User: The target is thioredoxin from Marinomonas: MNIVMGFNATHSDEMIELSELEAIEEDVLLEFGTPWCGHCNRAQKVLEPVMKDFTDVAHVKVLDGKGKRLGRQFQVKLWPTLILVRRGKEVARVIRPETERELRQLLID

The starting design is an 89-residue minibinder: NIERKLYRLFYRYLGRFGEEEREGALSQIEYVVDLVERGEFTREAAEQVIRNLRYALKNEPEDDEDMIVFKAFLREFIEILREYLRENQ

The two are predicted to dock like this:
């Protein structure tokens, strides 16, 4: 599994398992959504500047939809949902962040 | 006018979309329309939207009717965007 620290612009095709998240020592920001989701596209304007400041956080973009296991395991209902994960465990989440402040608050937990 | 074309496209498919695909289609149209109304729908923005939609065409399997319909909609969406880019050279 390739890990991008800070801002990740690219969705992974890989199905990511929970055990893989548990093995990551760094804090992980999971971003559930798709490239063709308008809400997701809008949120990138918030995510990019913030994540460029948090280069010690892994940023994992997770494709979600029918049959996608990880989104079901985290009970994702709306896109984008951003979840801070520490050793595979959810610490906090924000749905459709509108401001950099919301995302920064999530990341400093 | 691109806004009118996109909404007309959406309504032609409205009764055929699966629920998730309908929400996705509408949200993407709204994103483009917002950019147009703000004067932010640049060539670069349009090309990025095209790339995002082509990602779905390449990577989503056509294993059910909902996805087949959605991909048909996406192909027409891309064509509308390409026409817009040609007209605004």
């Amino acid at each position: 599994m390739n890990i991008v620290m800070g801002f990740n612009a690219t969705h992974s095709d890989e199905m990511i398992e929970l055990s893989e998240l548990e093995a990551i020592e760094e804090d992980v920001l999971l971003e559930f959504g798709t490239p063709w989701c308008g809400h997701c596209n809008r949120a990138q304007k918030v995510l990019e500047p913030v994540m460029k400041d948090f280069t010690d956080v892994a940023h994992v973009k997770v494709l979600d939809g029918k049959g996608k296991r990880l989104g079901r395991q985290f009970q994702v209902k709306l896109w984008p949902t951003l979840i801070l994960v520490r050793r595979g465990k959810e610490v906090a989440r924000v749905i459709r962040p509108e401001t950099e402040r919301e995302l920064r608050q999530l990341l400093i937990d | 006018n691109i806004e009118r074309k996109l909404y007309r496209l959406f309504y032609r498919y409205l009764g055929r979309f699966g629920e998730e695909e309908r929400e996705g289609a509408l949200s993407q149209i709204e994103y483009v329309v917002d950019l147009v109304e703000r004067g932010e729908f640049t060539r670069e923005a349009a090309e990025q939207v095209i790339r995002n939609l082509r990602y779905a065409l390449k990577n989503e399997p056509e294993d059910d009717e909902d996805m087949i319909v959605f991909k048909a909609f996406l192909r027409e969406f891309i064509e509308i965007l390409r026409e817009y880019l040609r007209e605004n050279q």

Where does it sit?

Model: Every structure and outcome here is a model's prediction, and none is an experimental measurement. The binder covers the target's active-site region, around Trp36. From binder helix 2, Glu23 pairs with target Arg96, while Ser27, Gln28 and Tyr31 meet the target helix beginning at Gly38. From helix 3, Asn52 and Tyr55 rest on target Pro35. The binder's Ala56, Glu60 and Phe70 surround target Trp36, and its Glu40 and Asp66 form salt bridges with target Lys45 and Lys66.

User: Is binding impaired by the binder substitution Y31L?

Model: Yes, it is predicted to be severely impaired. Tyr31 lies against target Gly38, Asn41 and Arg42, and with leucine the binder cannot be placed reliably. The broad ring probably covers this surface in a way a shorter, branched side chain cannot.

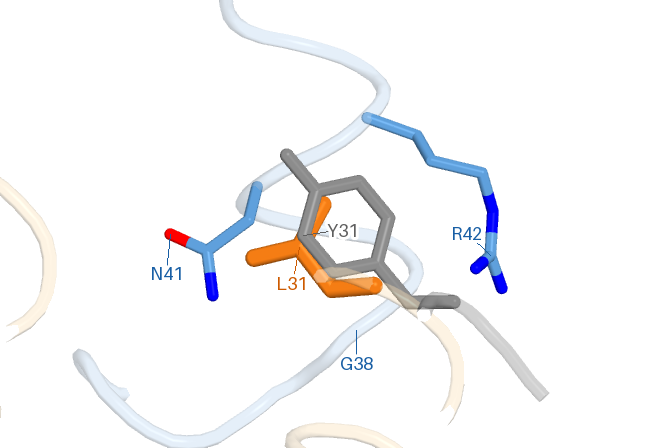
Y31L, with the old side chain gray, the new one orange, and target Gly38, Asn41 and Arg42 blue. Here and below, any dashes link polar atoms that lie close in one sampled model; a bond that most other predictions lack is treated as absent in the text.

User: Is F41L harmful or helpful to the complex?

Model: Neither; the prediction is roughly neutral. Neither side chain at this loop position keeps contact with the target. The salt bridge from binder Glu23 to target Arg96 disappears without evident cost, and the starting design remains the current lead.

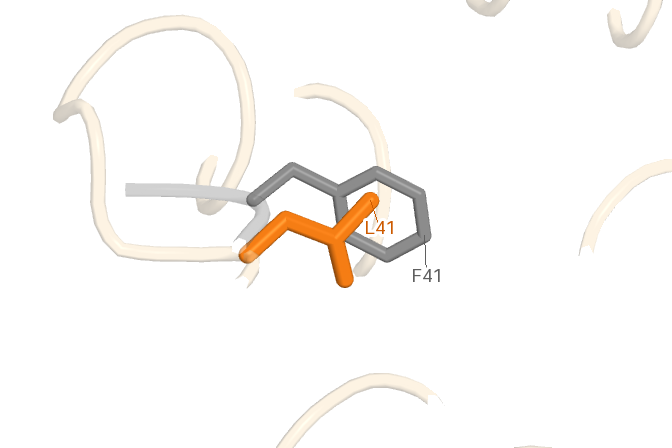
F41L, with no target residue close enough to draw.

User: Say what N52L does to the interaction.

Model: It greatly loosens the modelled interaction. Asn52 touches target Pro35 and hydrogen-bonds to its backbone, whereas the mutant has no dependable pose. A bulkier, nonpolar group may be poorly suited to that exposed backbone.

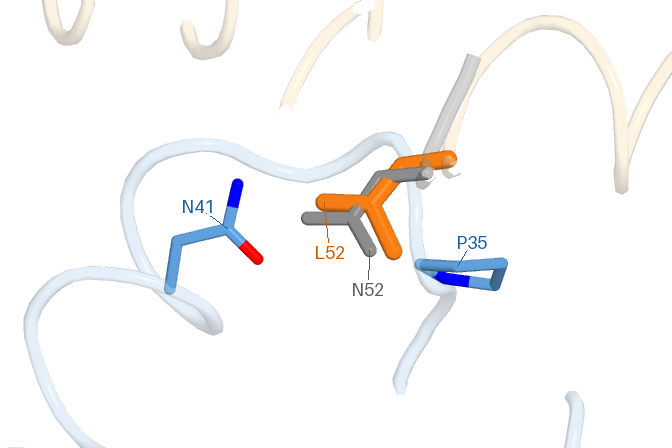
N52L beside target Pro35 and Asn41.

User: Is binding impaired by N59I?

Model: Not at all; predicted binding is enhanced. Asn59, in helix 3, only grazes target Asp13, while isoleucine settles against target Trp36. That hydrophobic contact seems to outweigh the lost hydrogen bond between binder Tyr55 and target Asp13. This mutant becomes the current lead.

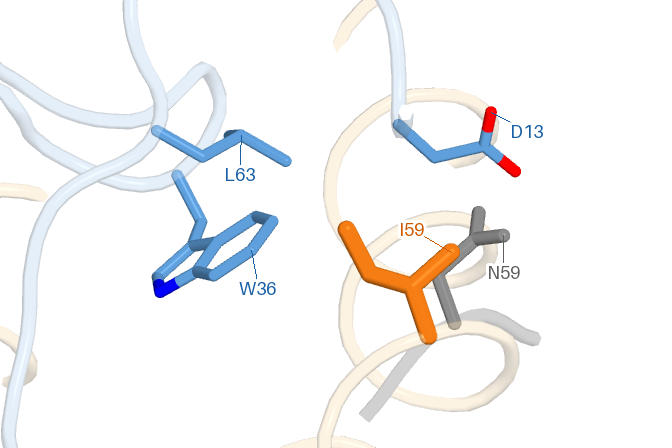
N59I among target Asp13, Trp36 and Leu63.

User: Is R16K harmful or helpful?

Model: Neither, according to the model. This helix 1 position keeps its positive charge and has no lasting target contact before or after. The substitution is not kept.

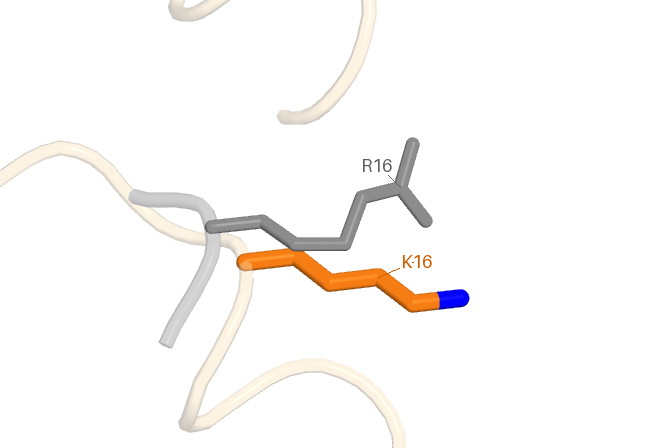
R16K, with no target residue within drawing range.

User: Say what I59N+I68K does to the interaction.

Model: It is predicted to loosen it. Restoring Asn59 removes the isoleucine's contact with target Trp36, and binder Glu60 leaves that ring too, although Tyr55 regains its bond to target Asp13. Position 68, in helix 4, engages the target in neither form. The reversion plausibly contributes, but the new lysine may also matter.

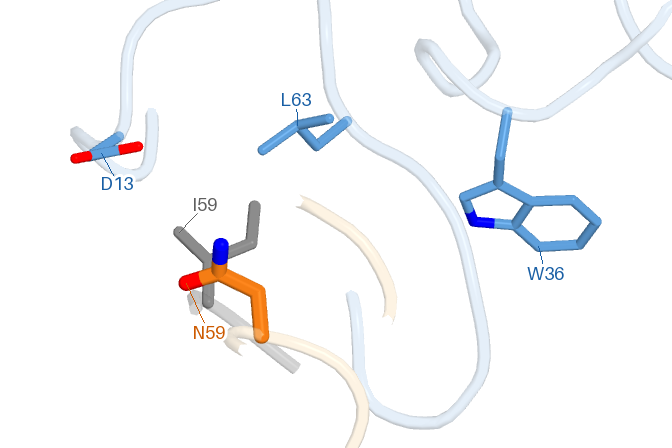
I59N near target Asp13, Trp36 and Leu63.

User: Does G15P impair binding?

Model: No, computed binding is preserved. Proline often strains a helix, but this spot in helix 1 appears to tolerate it, and neither residue holds on to the target. The current lead stays.

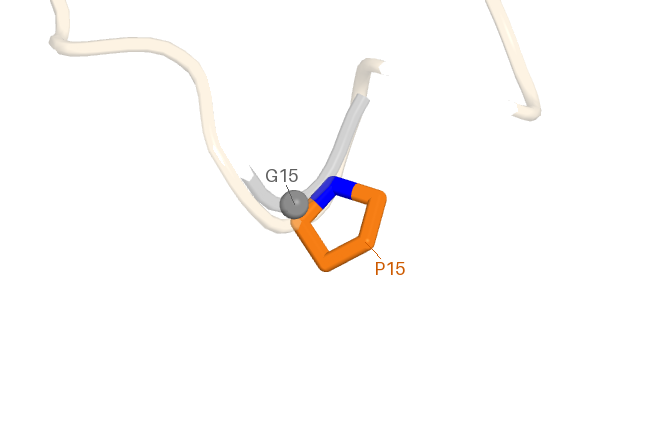
G15P, too far from the target for any of its residues to appear.

User: Is F77Y harmful or helpful to the complex?

Model: Harmful, in the prediction. Neither ring at this helix 4 position makes steady target contact, yet binder Ile59 and Glu60 both come away from target Trp36. The added hydroxyl may disturb the binder's own packing and shift the interface indirectly.

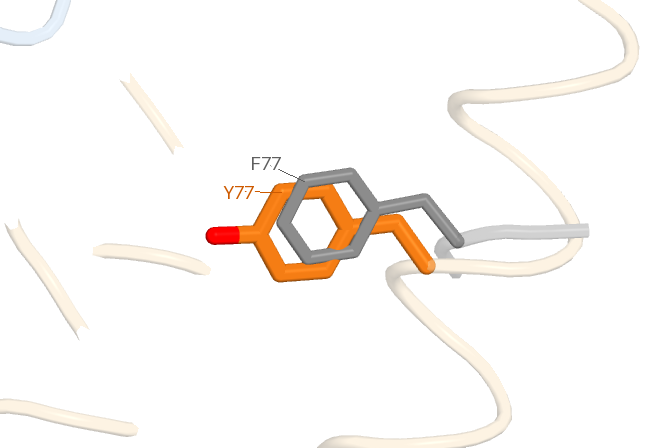
F77Y, with no target residue near enough to show.

User: Say what F41L does, now alongside Ile59.

Model: Nothing notable; the modelled interaction holds. As before, neither loop residue settles against the target, and Phe41 stays in the binder.

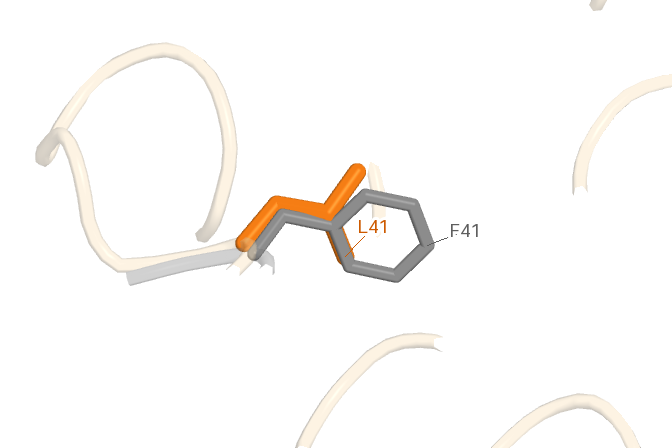
F41L, again with no target residue in range.

User: Is binding impaired by K5R?

Model: No, it is expected to be preserved. Both helix 1 residues are positive and lack stable target contacts. A hydrogen bond appears between binder Gln28 and the backbone of target Trp36, but brings no clear gain, so the current lead stands.

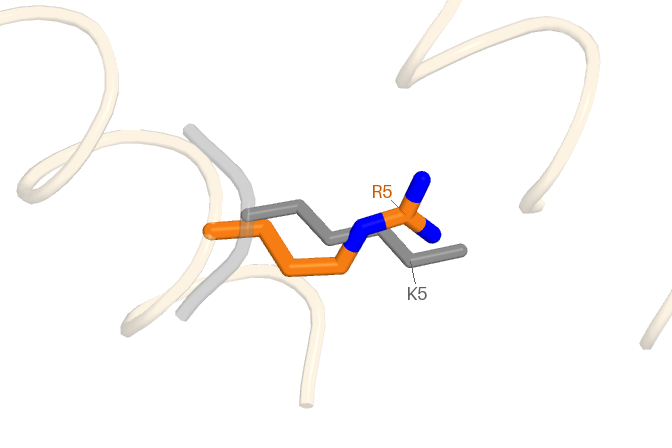
K5R, with no target residue close enough to include.

User: Is N52D+Y55V harmful or helpful?

Model: Neither; the pair is computed to be roughly neutral and is not carried forward. Asp52 still touches target Pro35 but loses asparagine's backbone hydrogen bond. Val55 covers target Pro35 and Trp36, as tyrosine does in the current lead, while binder Glu60 slips off that tryptophan. The bond is thus dispensable here, suggesting that leucine's problem at binder position 52 is more its shape or lack of polarity.

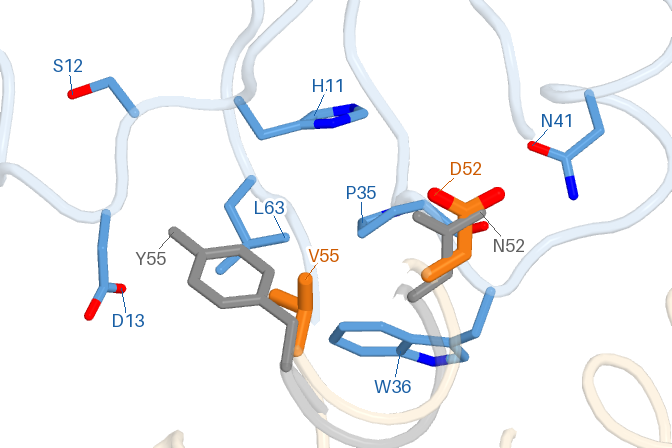
N52D+Y55V with nearby target residues, including Asp13, Pro35, Trp36 and Leu63.

User: Say what E60Y does to the interaction.

Model: It loosens the predicted interaction. Tyrosine keeps this loop position's contact with target Trp36 and adds a hydrogen bond to it, but binder Ile59 loses its hold on the same residue. The larger ring may displace a more useful contact.

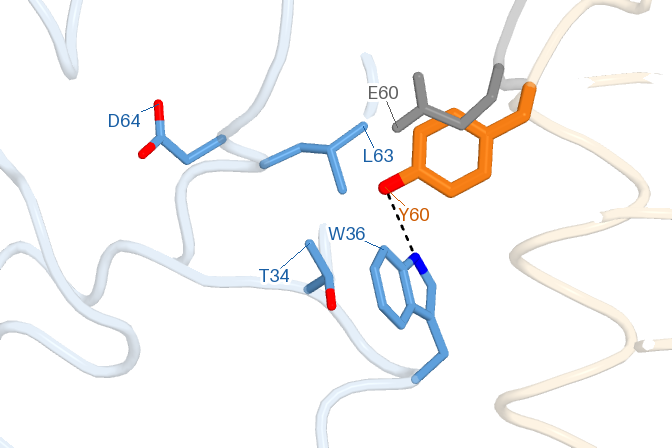
E60Y beside target Thr34, Trp36, Leu63 and Asp64.

User: Is binding impaired by I59L?

Model: Yes, modelled binding is impaired. Leucine lies against target Asp13 and Leu63 instead of Trp36. Binder Leu53 gains contact with target Trp36, and binder Tyr55 with target His11, but Asn52 loses its backbone bond to target Pro35 and Glu60 leaves the tryptophan. Isoleucine's branching near the backbone may aim its bulk at the ring more effectively.

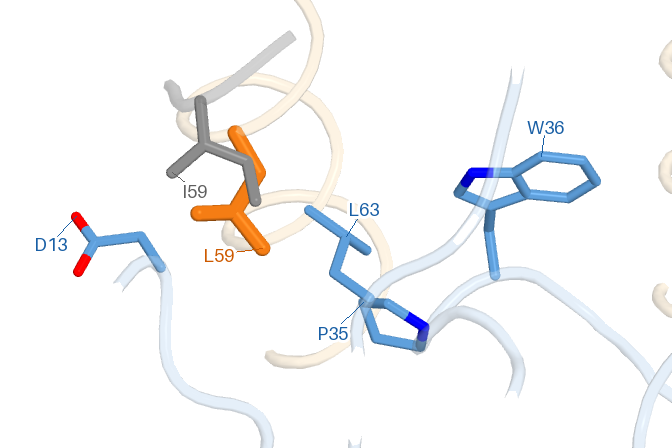
I59L among target Asp13, Pro35, Trp36 and Leu63.

User: Is Q28N+D66E harmful or helpful to the complex?

Model: Very harmful, the model predicts. In the current lead, Gln28 hydrogen-bonds to the backbone of target Gly38, and Asp66 in helix 4 pairs with target Lys66. The mutant finds no convincing placement. Both substitutions keep their chemistry but alter reach, so length may matter, though neither can be blamed alone.

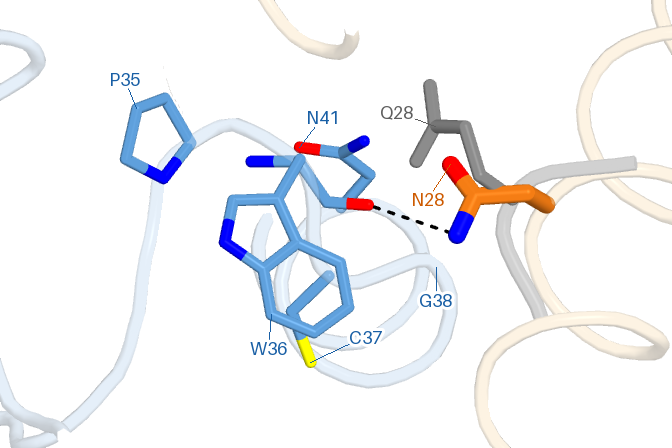
Q28N near target Pro35, Trp36, Cys37, Gly38 and Asn41.

User: Say what G24I+I59N does to the interaction.

Model: It greatly tightens the predicted interaction, and this mutant becomes the current lead. Gly24, in helix 2, scarcely reaches target Trp36, whereas isoleucine nestles against target Trp36, Cys37 and Trp79. Asn59 gives up the Trp36 contact and merely brushes target Asp13. Elsewhere, binder Ser27 and Leu53 gain contacts with target Gly38 and Trp36, and Tyr55 recovers its bond to target Asp13.

Because position 59 reverts, G24I is the only difference from the starting design, which this mutant far outperforms. Isoleucine probably fills a hydrophobic hollow that glycine leaves empty.

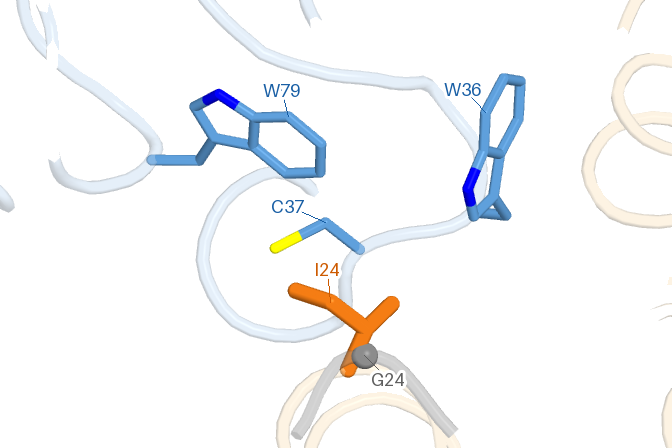
G24I against target Trp36, Cys37 and Trp79.

User: Is binding impaired by Y55S+E60W?

Model: Yes, heavily, by the model's estimate. Tyr55 bonds to target Asp13 and spans target Pro35, Trp36 and Leu63, while Glu60 leans on that same tryptophan. No trustworthy pose emerges for the mutant. Serine could leave a gap and the added tryptophan could crowd the loop, but their effects cannot be separated.

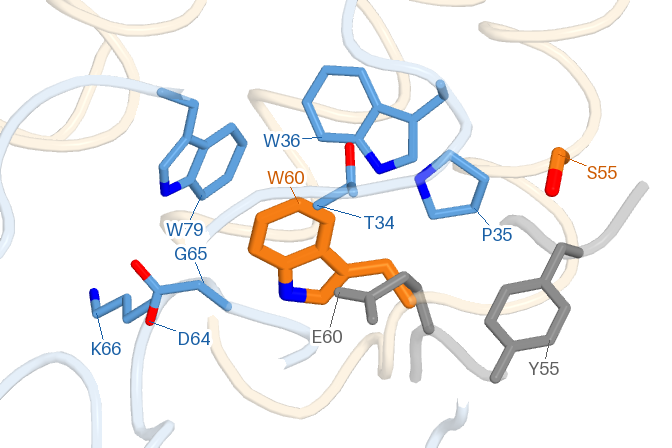
Y55S+E60W with surrounding target residues, including Pro35, Trp36, Lys66 and Trp79.

User: Is E30P harmful or helpful?

Model: It is predicted to be harmful. Both residues only skim target Arg42. Binder Gln28 gains packing against target Gly38, but Ile24 loses touch with target Cys37. Proline lacks the backbone hydrogen that helices rely on, so it may distort helix 2, which carries much of the interface.

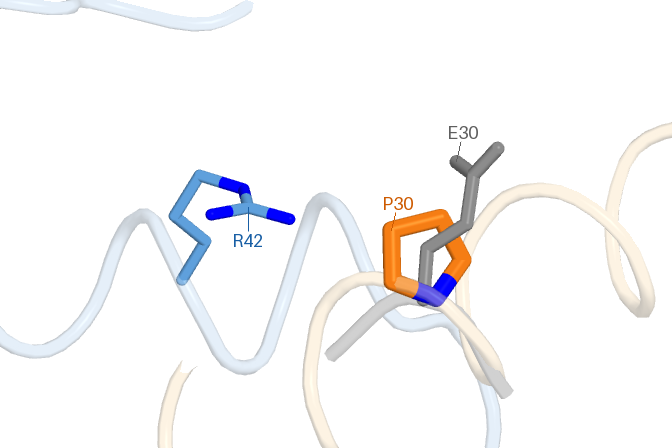
E30P beside target Arg42.

User: Say what A56K does to the interaction.

Model: It sharply loosens the computed interaction. Ala56, in helix 3, sits directly against target Trp36, and with lysine the binder's placement becomes uncertain. A long, charged side chain probably cannot fit where a methyl group meets the ring.

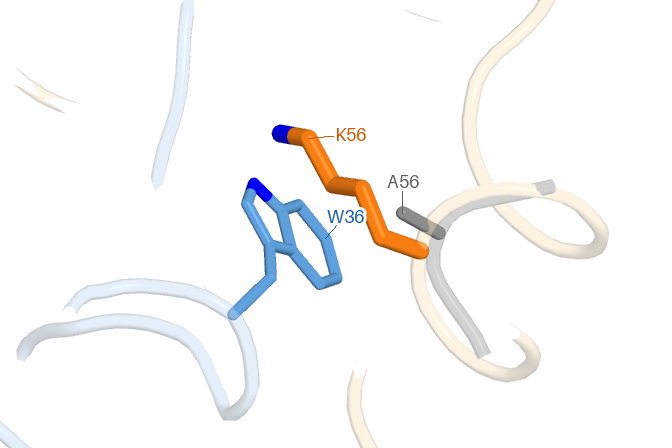
A56K laid onto the earlier design's pose, beside target Trp36.

User: Which design is best overall?

Model: The starting design with G24I alone, which has a confidently modelled interface and is predicted to bind far better than the start: NIERKLYRLFYRYLGRFGEEEREIALSQIEYVVDLVERGEFTREAAEQVIRNLRYALKNEPEDDEDMIVFKAFLREFIEILREYLRENQ

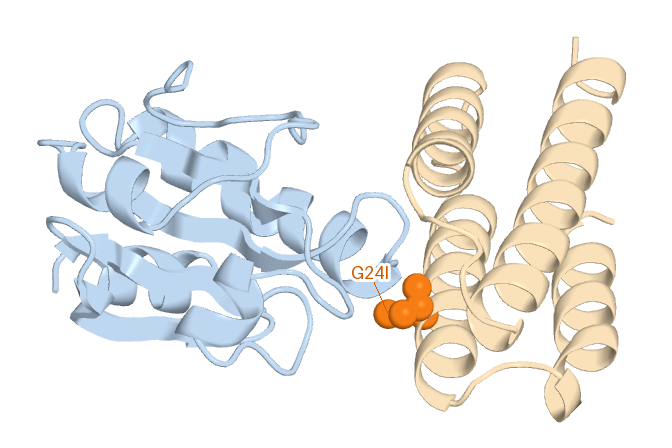
The final complex, with the target pale blue, the binder pale orange and the G24I side chain as orange spheres.

User: What does this target want from a binder?

Model: The predictions favor close hydrophobic packing around target Trp36. Above all, that means isoleucine at binder position 24, which also reaches target Cys37 and Trp79, with the binder's Leu53, Tyr55, Phe70 and small Ala56 around the ring. Isoleucine at binder position 59 helps the starting design but is untested alongside Ile24.

Nearby, they favor an aromatic ring at binder position 31 and a small polar residue at 52. Binder Ser27 and Gln28 supply hydrogen bonds around target Gly38, while acidic Glu23 and Glu40 meet target Arg96 and Lys45.

They disfavor leucine at binder positions 31 and 52, lysine at 56, tyrosine at 60 or 77, and proline within helix 2. Conservative swaps in helix 1, away from the interface, offer no predicted gain.